The starting design is a nanobody (VHH) of 112 residues, modelled on a helical face of FliS, a flagellar secretion chaperone from Burkholderiales.

Target sequence: MYGNTSPFASHGQRASTMYNRVGVETDVLQASPHRLVTLLLDGAFDAMTQGIGAIRAGNTEIKNRSLSRAVRILDEGLKAALDLEAGALANDLNDLYAYMCMRLTYANLHADAAAVEECTRLLQPIREAWAGIAPAITEQRAAA

Starting design: EVQLVESGGGLVQAGGSLRLSCVASGIDIASIIMAWYRQPPGNERDWVATIMKRLLFYADSVKGRFTVSRDNAKNTLYLQMNSLEPEDTATYYCWDSKNFIWGQGTLVTVSS

Predicted complex (target, then binder):
């Protein structure tokens, strides 16, 4: 598909709009697909971490806000960014993100910090693997 | 009528091993996400491990010592626990992500 700026621009505009609400305008609008996913992963971790703290502090308002934000990032950002035709890994990630959305919704309803902690651990190896892709390519070339 | 039945708990000395089983009925566990949680006496429930197809996830406190697996033909989820420590003393529960149900639990006591 040559010159396909419309689906990517539409997708990038959705991610950019979400990050613009938190003051990350220019970098998100011009960010590579790899960087956009990195920002979504970081945002989901931040929201879940804030959610754990809110549950333990008994702050229902921050709990609702932070866990709802985590669900939106997972569902509307990370899950929506997957190319399900790319193979088994993309489909496994789609199922994992859907599971995390369900667990975080449950955690919000029941103030269950353990369920949020599960989700942070589920996402951690994905974030680490994603962060390693671009640096690994650069390091591989430098070491040659 | 979905039911999860845990077994395999018991008293074991520190450094020992146990294998927990969770037999499912009324649901096919092959394609659903399942997890092990544990509840230490007088404390909140903690997450232990999650399995999604071939993807395995572990709490930091059990990583390298515990292994989750399943046998789809027997419709059974397993938790192999090695190098057990007194801190692992808890009632262990398997959890079904599709129906939001827990088993009855199996007690593991690790003596020092």
């Amino acid at each position: 598909m040559y010159g396909n700026t419309s689906p990517f621009a539409s997708h990038g505009q959705r991610a950019s709009t979400m990050y613009n609400r938190v003051g990350v305008e220019t970098d998100v609008l011009q960010a590579s697909p790899h960087r956009l996913v990195t920002l979504l992963l970081d945002g989901a971790f931040d929201a879940m971490t804030q959610g754990i703290g809110a549950i333990r502090a008994g702050n229902t308002e921050i709990k609702n806000r932070s866990l709802s934000r985590a669900v939106r990032i997972l569902d509307e950002g990370l899950k929506a960014a997957l190319d399900l035709e790319a193979g088994a890994l993309a489909n496994d990630l789609n199922d994992l993100y859907a599971y995390m959305c369900m667990r975080l919704t449950y955690a919000n309803l029941h103030a269950d910090a353990a369920a949020v902690e599960e989700c942070t651990r589920l996402l951690q190896p994905i974030r680490e693997a994603w962060a390693g892709i671009a640096p690994a390519i650069t390091e591989q070339r430098a070491a040659a | 009528e979905v039911q999860l039945v845990e077994s395999g708990g018991g008293l074991v000395q520190a450094g020992g091993s146990l294998r927990l089983s969770c037999v499912a009925s009324g649901i096919d566990i092959a394609s659903i996400i399942m997890a092990w949680y544990r509840q230490p006496p007088g404390n909140e429930r903690d997450w232990v491990a999650t399995i999604m197809k071939r993807l395995l996830f572990y709490a930091d406190s059990v990583k390298g010592r515990f292994t989750v697996s399943r046998d789809n033909a027997k419709n059974t989820l397993y938790l192999q626990m090695n190098s057990l420590e007194p801190e692992d003393t808890a009632t262990y529960y398997c959890w079904d992500s599709k129906n939001f149900i827990w088993g009855q639990g199996t007690l593991v006591t690790v003596s020092s």

Residues are numbered sequentially along each chain, without an antibody numbering scheme. Every structure and every effect on binding comes from a prediction model's assessment of the interface, and none is measured.

The binder sits on the target with both its loops and its framework. I33 in CDR1 and W95 and S97 in CDR3 gather around target Y99, with W95 also reaching target R103, while F100 in CDR3 lies against target M102 and Y106. In CDR2, T50 hydrogen-bonds to target E118, F57 covers target L96, L122 and P125, and M52 and K53 meet the target's acidic D92 and D95. From the framework, Y37 hydrogen-bonds to target R103 and E118, W47 rests on target E118 and R121, and D60 forms a salt bridge with that arginine.

Each design is made from, and compared with, the best so far, called the reference.

## Design 1

With L55->Q and F57->M, both in CDR2, predicted binding is much weaker. In the reference, L55 grazes target D92 and F57 spreads over target L96, L122 and P125. A flexible methionine may cover that nonpolar patch less well than a flat ring, but the model cannot place the variant confidently, so its contacts are unknown.

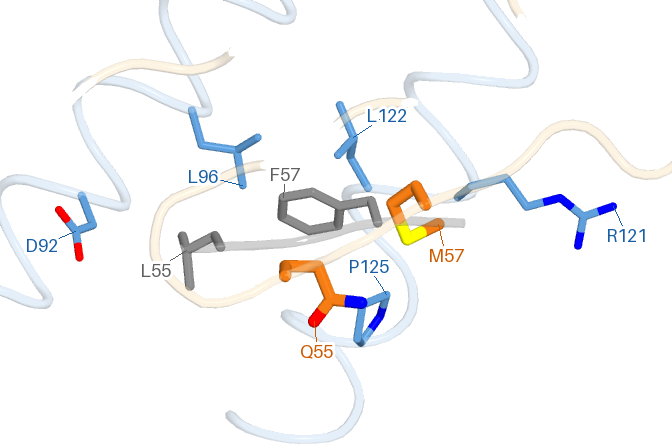
F57->M and L55->Q near target D92, L96, L122 and P125, with old side chains in gray, new ones in orange and target residues in blue. Each close-up shows one of several predicted models, with close polar atoms joined by dashes; the text follows the consensus of the predictions, so the two can differ.

## Design 2

L55->F with F57->Y is expected to reduce affinity. No reliable pose emerges. Tyrosine keeps the ring at binder position 57 but may bring a hydroxyl against the target's leucines, and the larger side chain at 55 may fit poorly beside target D92.

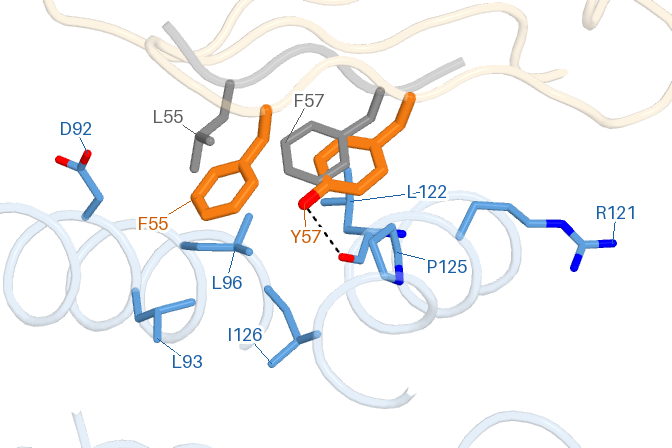
F57->Y and L55->F beside target D92, L96, L122 and P125.

## Design 3

The design carrying A35->L in CDR1 and W95->D in CDR3 underperforms in silico. Aspartate cannot supply the broad surface that W95 lays against target Y99 and R103, and leucine may crowd the spot where A35 just reaches target E118. Both explanations are inferences, since the new placement is uncertain.

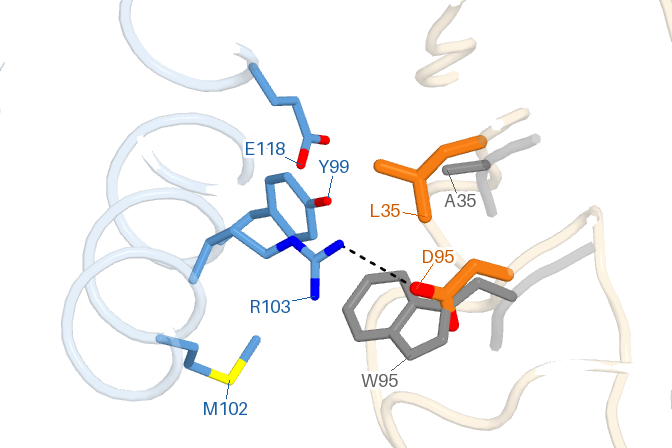
W95->D and A35->L with target Y99, M102, R103 and E118.

## Design 4

T50->R, K53->R and F100->S make the nanobody less likely to bind, by the model. Its position on the target is unresolved. Arginine keeps the charge that K53 offers target D92 and D95, but may be too long to replace T50 between target E118 and L122. Serine also gives up the ring that meets target M102 and Y106.

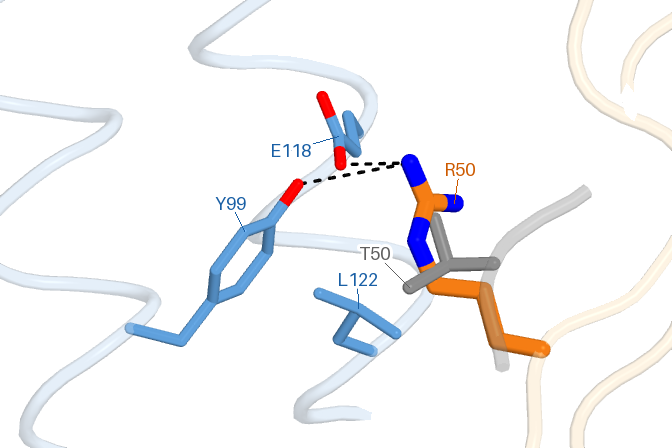
T50->R among target Y99, E118 and L122.

## Design 5

Combining I33->A, M52->K and W95->V is expected to give a weaker binder. Two side chains touching target Y99 shrink at once, which may leave its ring poorly covered. Lysine at 52 could suit target D92 and D95, though less so the neighbouring L96, and there is no dependable pose to check.

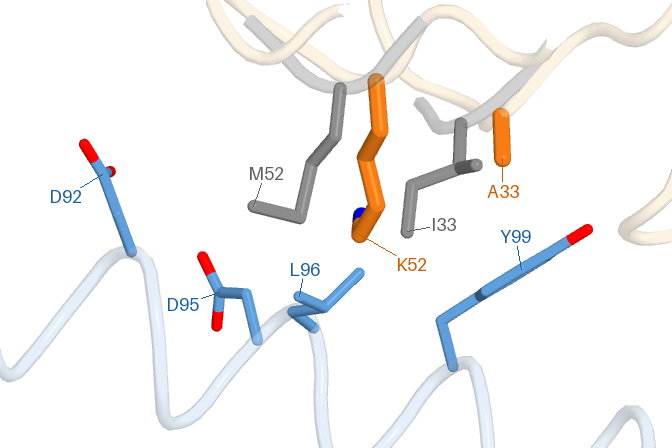
M52->K and I33->A with target D92, D95, L96 and Y99.

## Design 6

After M52->H and S97->F, the design is far less likely to bind, by the model. The small S97 sits against target Y99, where a phenyl ring may not fit, and histidine may adapt less readily than methionine to target D92, D95 and L96. The model settles on no clear arrangement.

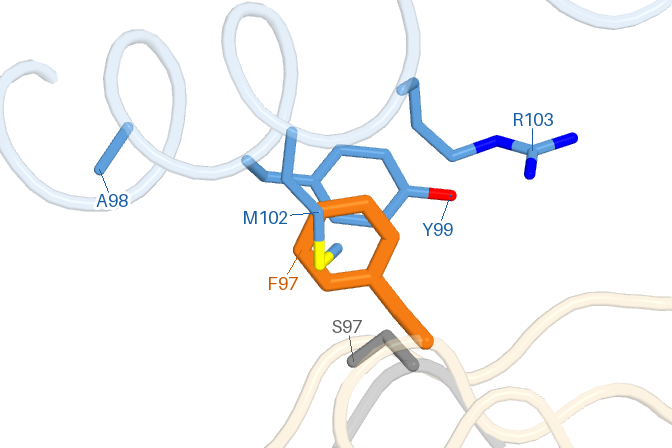
S97->F, laid onto the reference pose, with target A98, Y99, M102 and R103.

## Design 7

A35->L, K53->N and F57->I are together expected to reduce affinity sharply. Asparagine lacks the charge behind K53's salt bridges to target D92 and D95, and isoleucine, though nonpolar, is shaped very differently from the ring on target L96, L122 and P125. With three mutations and no trustworthy pose, the cause stays open.

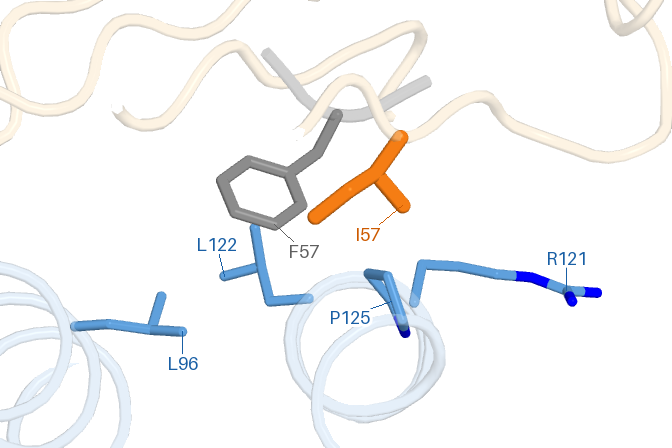
F57->I against target L96, R121, L122 and P125.

## Design 8

With L55->F, F57->H and F100->N, the design underperforms by a wide margin in silico. Both phenylalanines that meet the target, one at its L96, L122 and P125 and the other at its M102 and Y106, become more polar residues. Lost nonpolar contact is a plausible reason, although the variant cannot be positioned reliably.

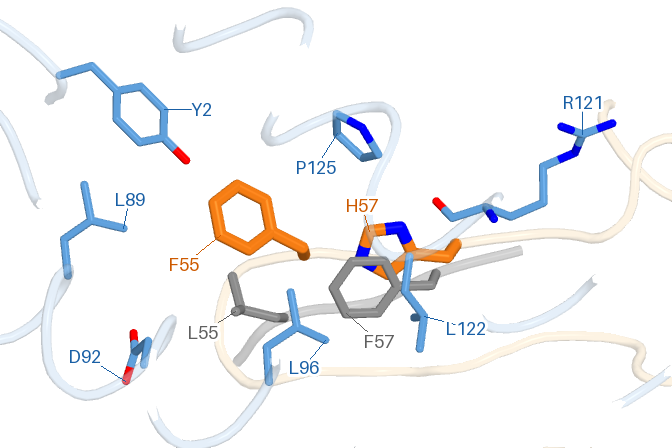
F57->H and L55->F near target L89, D92, L96, L122 and P125.

## Design 9

M52->N and F57->L leave predicted binding far weaker. Both original residues touch target L96, so two smaller replacements may uncover it. The modelled complex is too uncertain to confirm this.

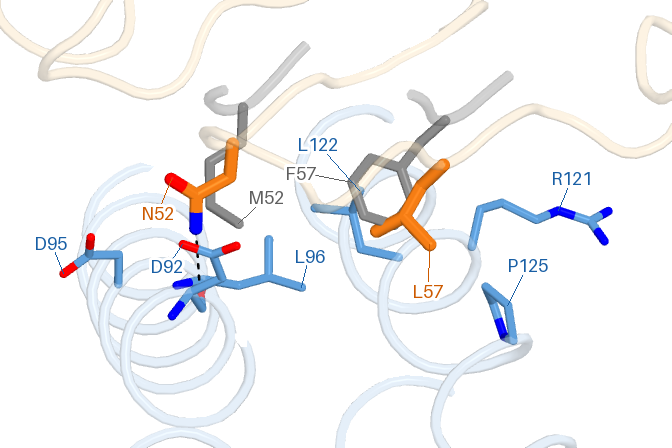
F57->L and M52->N with target D92, D95, L96, L122 and P125.

## Design 10

The variant with F57->V and S97->P is expected to be a weaker binder. Valine probably cannot span target L96, L122 and P125, and proline may bend CDR3 where it meets target Y99. No firm pose is available to show the new contacts.

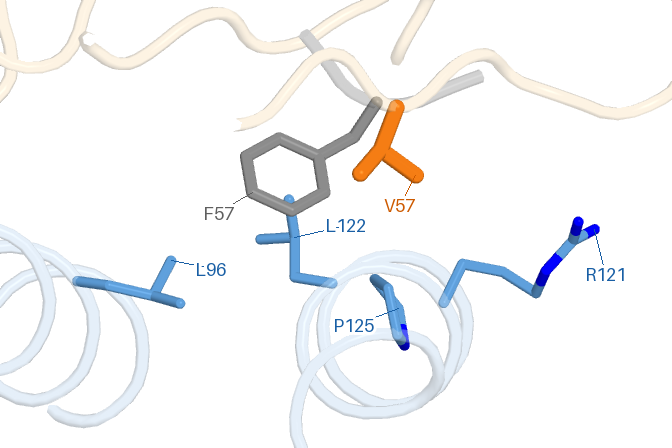
F57->V beside target L96, R121, L122 and P125.

## Design 11

I33->V with F100->M outperforms the reference in silico, and both mutations are carried forward. V33 still touches target Y99, while binder M100 keeps the contact with target M102 but not, in this design, the one with Y106. Both positions stay nonpolar while losing bulk, which may ease the fit. The contacts do not explain the gain or show which mutation provides it.

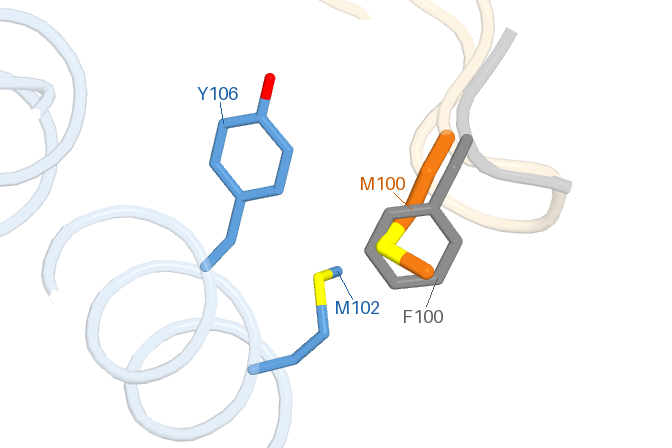
F100->M with target M102 and Y106.

## Design 12

Adding T50->I and S97->H to the new reference is expected to reduce affinity greatly. Isoleucine has no hydroxyl to continue T50's hydrogen bond to target E118, and histidine adds bulk next to target Y99. Either could matter, as the model gives no convincing placement.

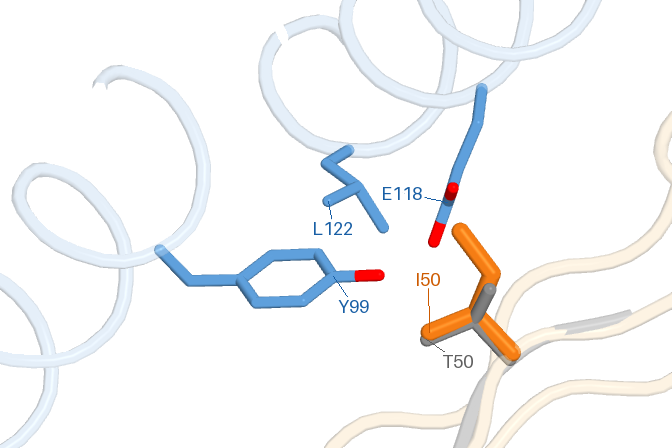
T50->I, overlaid on the reference pose, with target Y99, E118 and L122.

## Design 13

T50->W and S97->D yield a design that is much less likely to bind, by the model. Its pose is undetermined. Tryptophan is probably too large for threonine's place by target E118 and L122, and aspartate may bury a charge against target Y99.

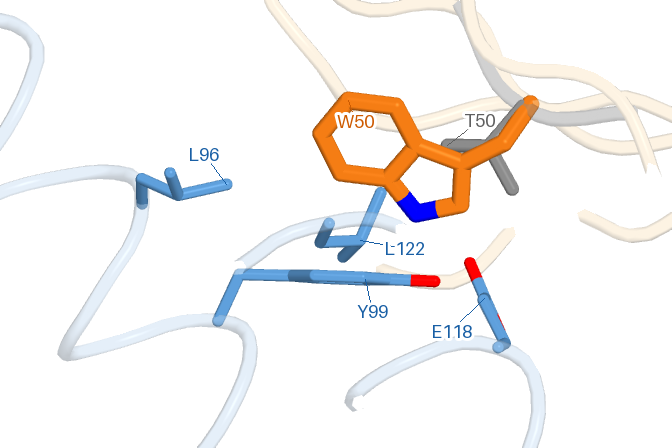
T50->W, superposed on the reference pose, among target L96, Y99, E118 and L122.

## Design 14

With L56->T in CDR2 and K98->E in CDR3, predicted binding is stronger, and this design becomes the reference. Neither position touches the target steadily before or after, so the contacts do not account for the result. An indirect effect on loop shape or charge is possible. Binder K53 loses its salt bridges to target D92 and D95, which suggests that they are dispensable.

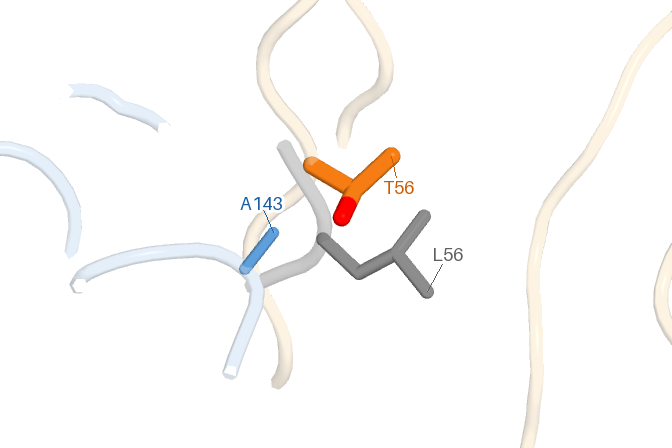
L56->T shown with target A143.

## Design 15

D28->T, V33->S and M52->L are expected to enhance affinity greatly, and all three pass into the reference. L52 keeps methionine's contacts with target D95 and L96 and adds Y99. S33 stays against that tyrosine, and position 28 in CDR1 has no steady contact in either form.

Elsewhere, binder Y37 now packs against target R103 and E118, and binder W95 reaches target Y106. A smaller residue at 33 beside a branched one at 52 may let the whole face seat more closely, but no single mutation can be credited.

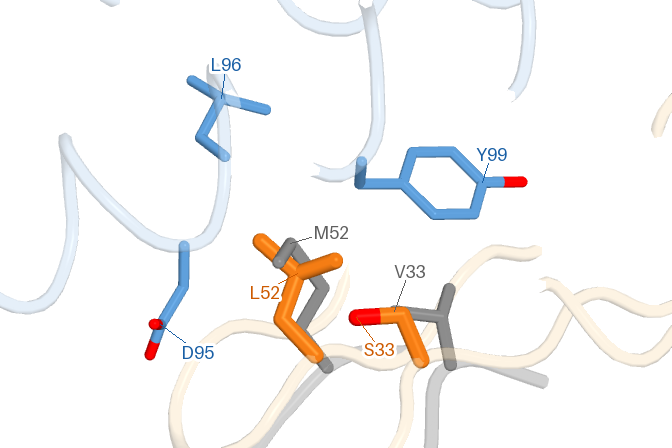
M52->L and V33->S with target D95, L96 and Y99.

## Design 16

The combination of T50->I, L52->Y and S97->H strongly underperforms in silico. All three positions touch target Y99 in the reference and all three grow, so crowding is a likely cause, along with losing the hydroxyl that T50 offers target E118. The variant's own contacts cannot be read with confidence.

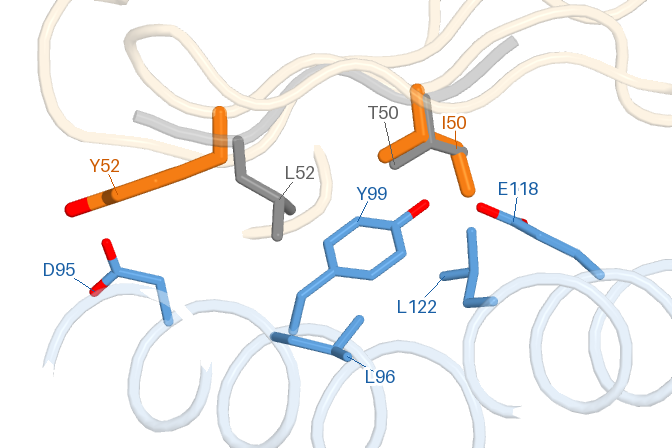
L52->Y and T50->I, laid onto the reference pose, with target D95, L96, Y99, E118 and L122.

## Design 17

K53->Y with F57->M is expected to make a much weaker binder. By now K53 only brushes target D95, whereas F57 still covers target L96, L122 and P125. Losing that ring is the more obvious suspect, though without a secure pose a clash from the new tyrosine cannot be excluded.

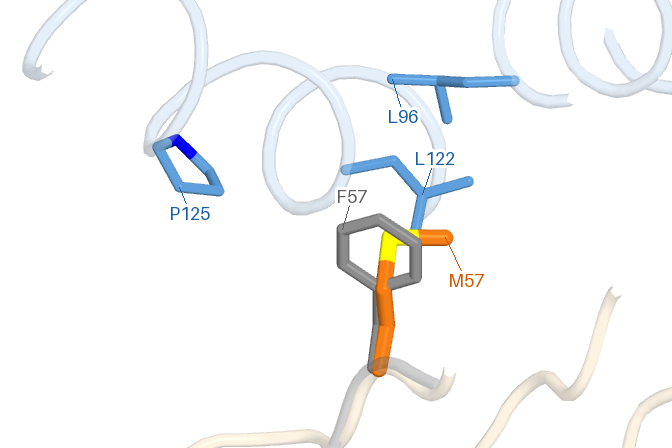
F57->M, overlaid on the reference pose, against target L96, L122 and P125.

## Design 18

For S33->E, R54->K and F57->S, predicted binding is much weaker. Glutamate brings length and charge next to target Y99, lysine may not reproduce the salt bridge that binder R54 makes with target D92 in the reference, and serine offers little to the nonpolar patch under F57. Any of these could contribute, and the model finds no well-defined complex.

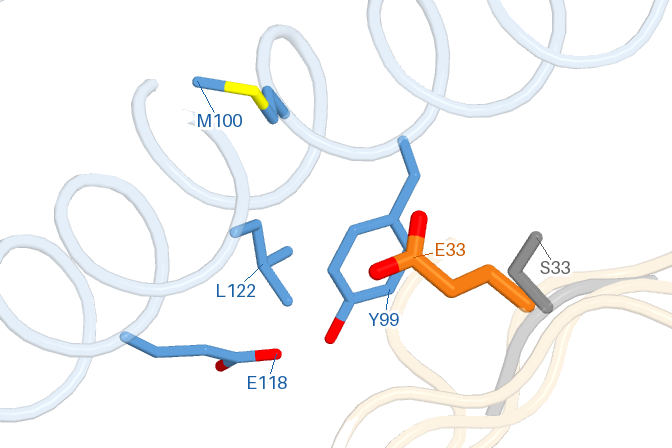
S33->E, superposed on the reference pose, with the target's Y99, M100, E118 and L122.

## The final design and what the target wants

Design 15 is the best overall and is expected to be a much stronger binder than the start, with a confidently predicted interface. Its net mutations are D28->T, I33->S, M52->L, L56->T, K98->E and F100->M.

Final design: EVQLVESGGGLVQAGGSLRLSCVASGITIASISMAWYRQPPGNERDWVATILKRLTFYADSVKGRFTVSRDNAKNTLYLQMNSLEPEDTATYYCWDSENMIWGQGTLVTVSS

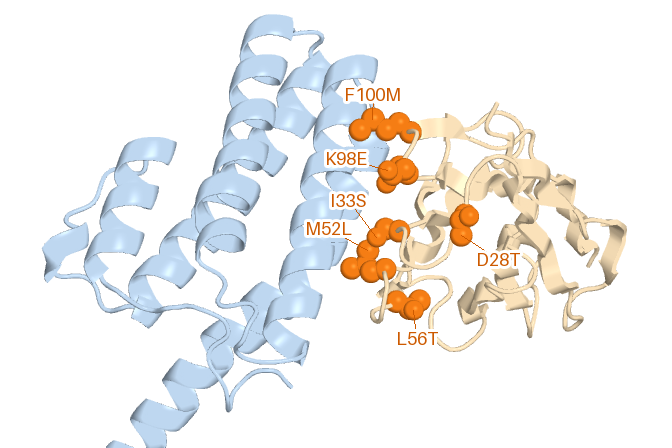
The whole final complex, with the target in pale blue, the binder in pale orange and side chains that differ from the start as orange spheres.

The predictions favor a binder that surrounds target Y99 without crowding it: small residues at 33 and 97, leucine at 52, and tryptophan at 95 extending to target R103 and Y106. At 50 they favor threonine, which is compact enough to lie by target Y99 and L122 while hydrogen-bonding to E118. The target's L96, L122 and P125 appear best served by phenylalanine at 57. Every design that replaces it underperforms in silico, even with another aromatic or a nonpolar residue, although each carries other mutations too.

Around this core, the favored design sets binder M100 against target M102 and Y106, and binder R54 and L55 against target D92, with the arginine forming a salt bridge. Framework aromatics, never varied here, complete the surface: Y37 hydrogen-bonds to target R103 and E118, W47 rests on target E118, R121 and L122, and W102 hydrogen-bonds to target Y106.

As far as combined mutations allow a verdict, the predictions argue against replacing binder F57 or W95, enlarging positions 35, 50 or 97, putting polar or aromatic side chains at 52, or putting small polar ones at 100.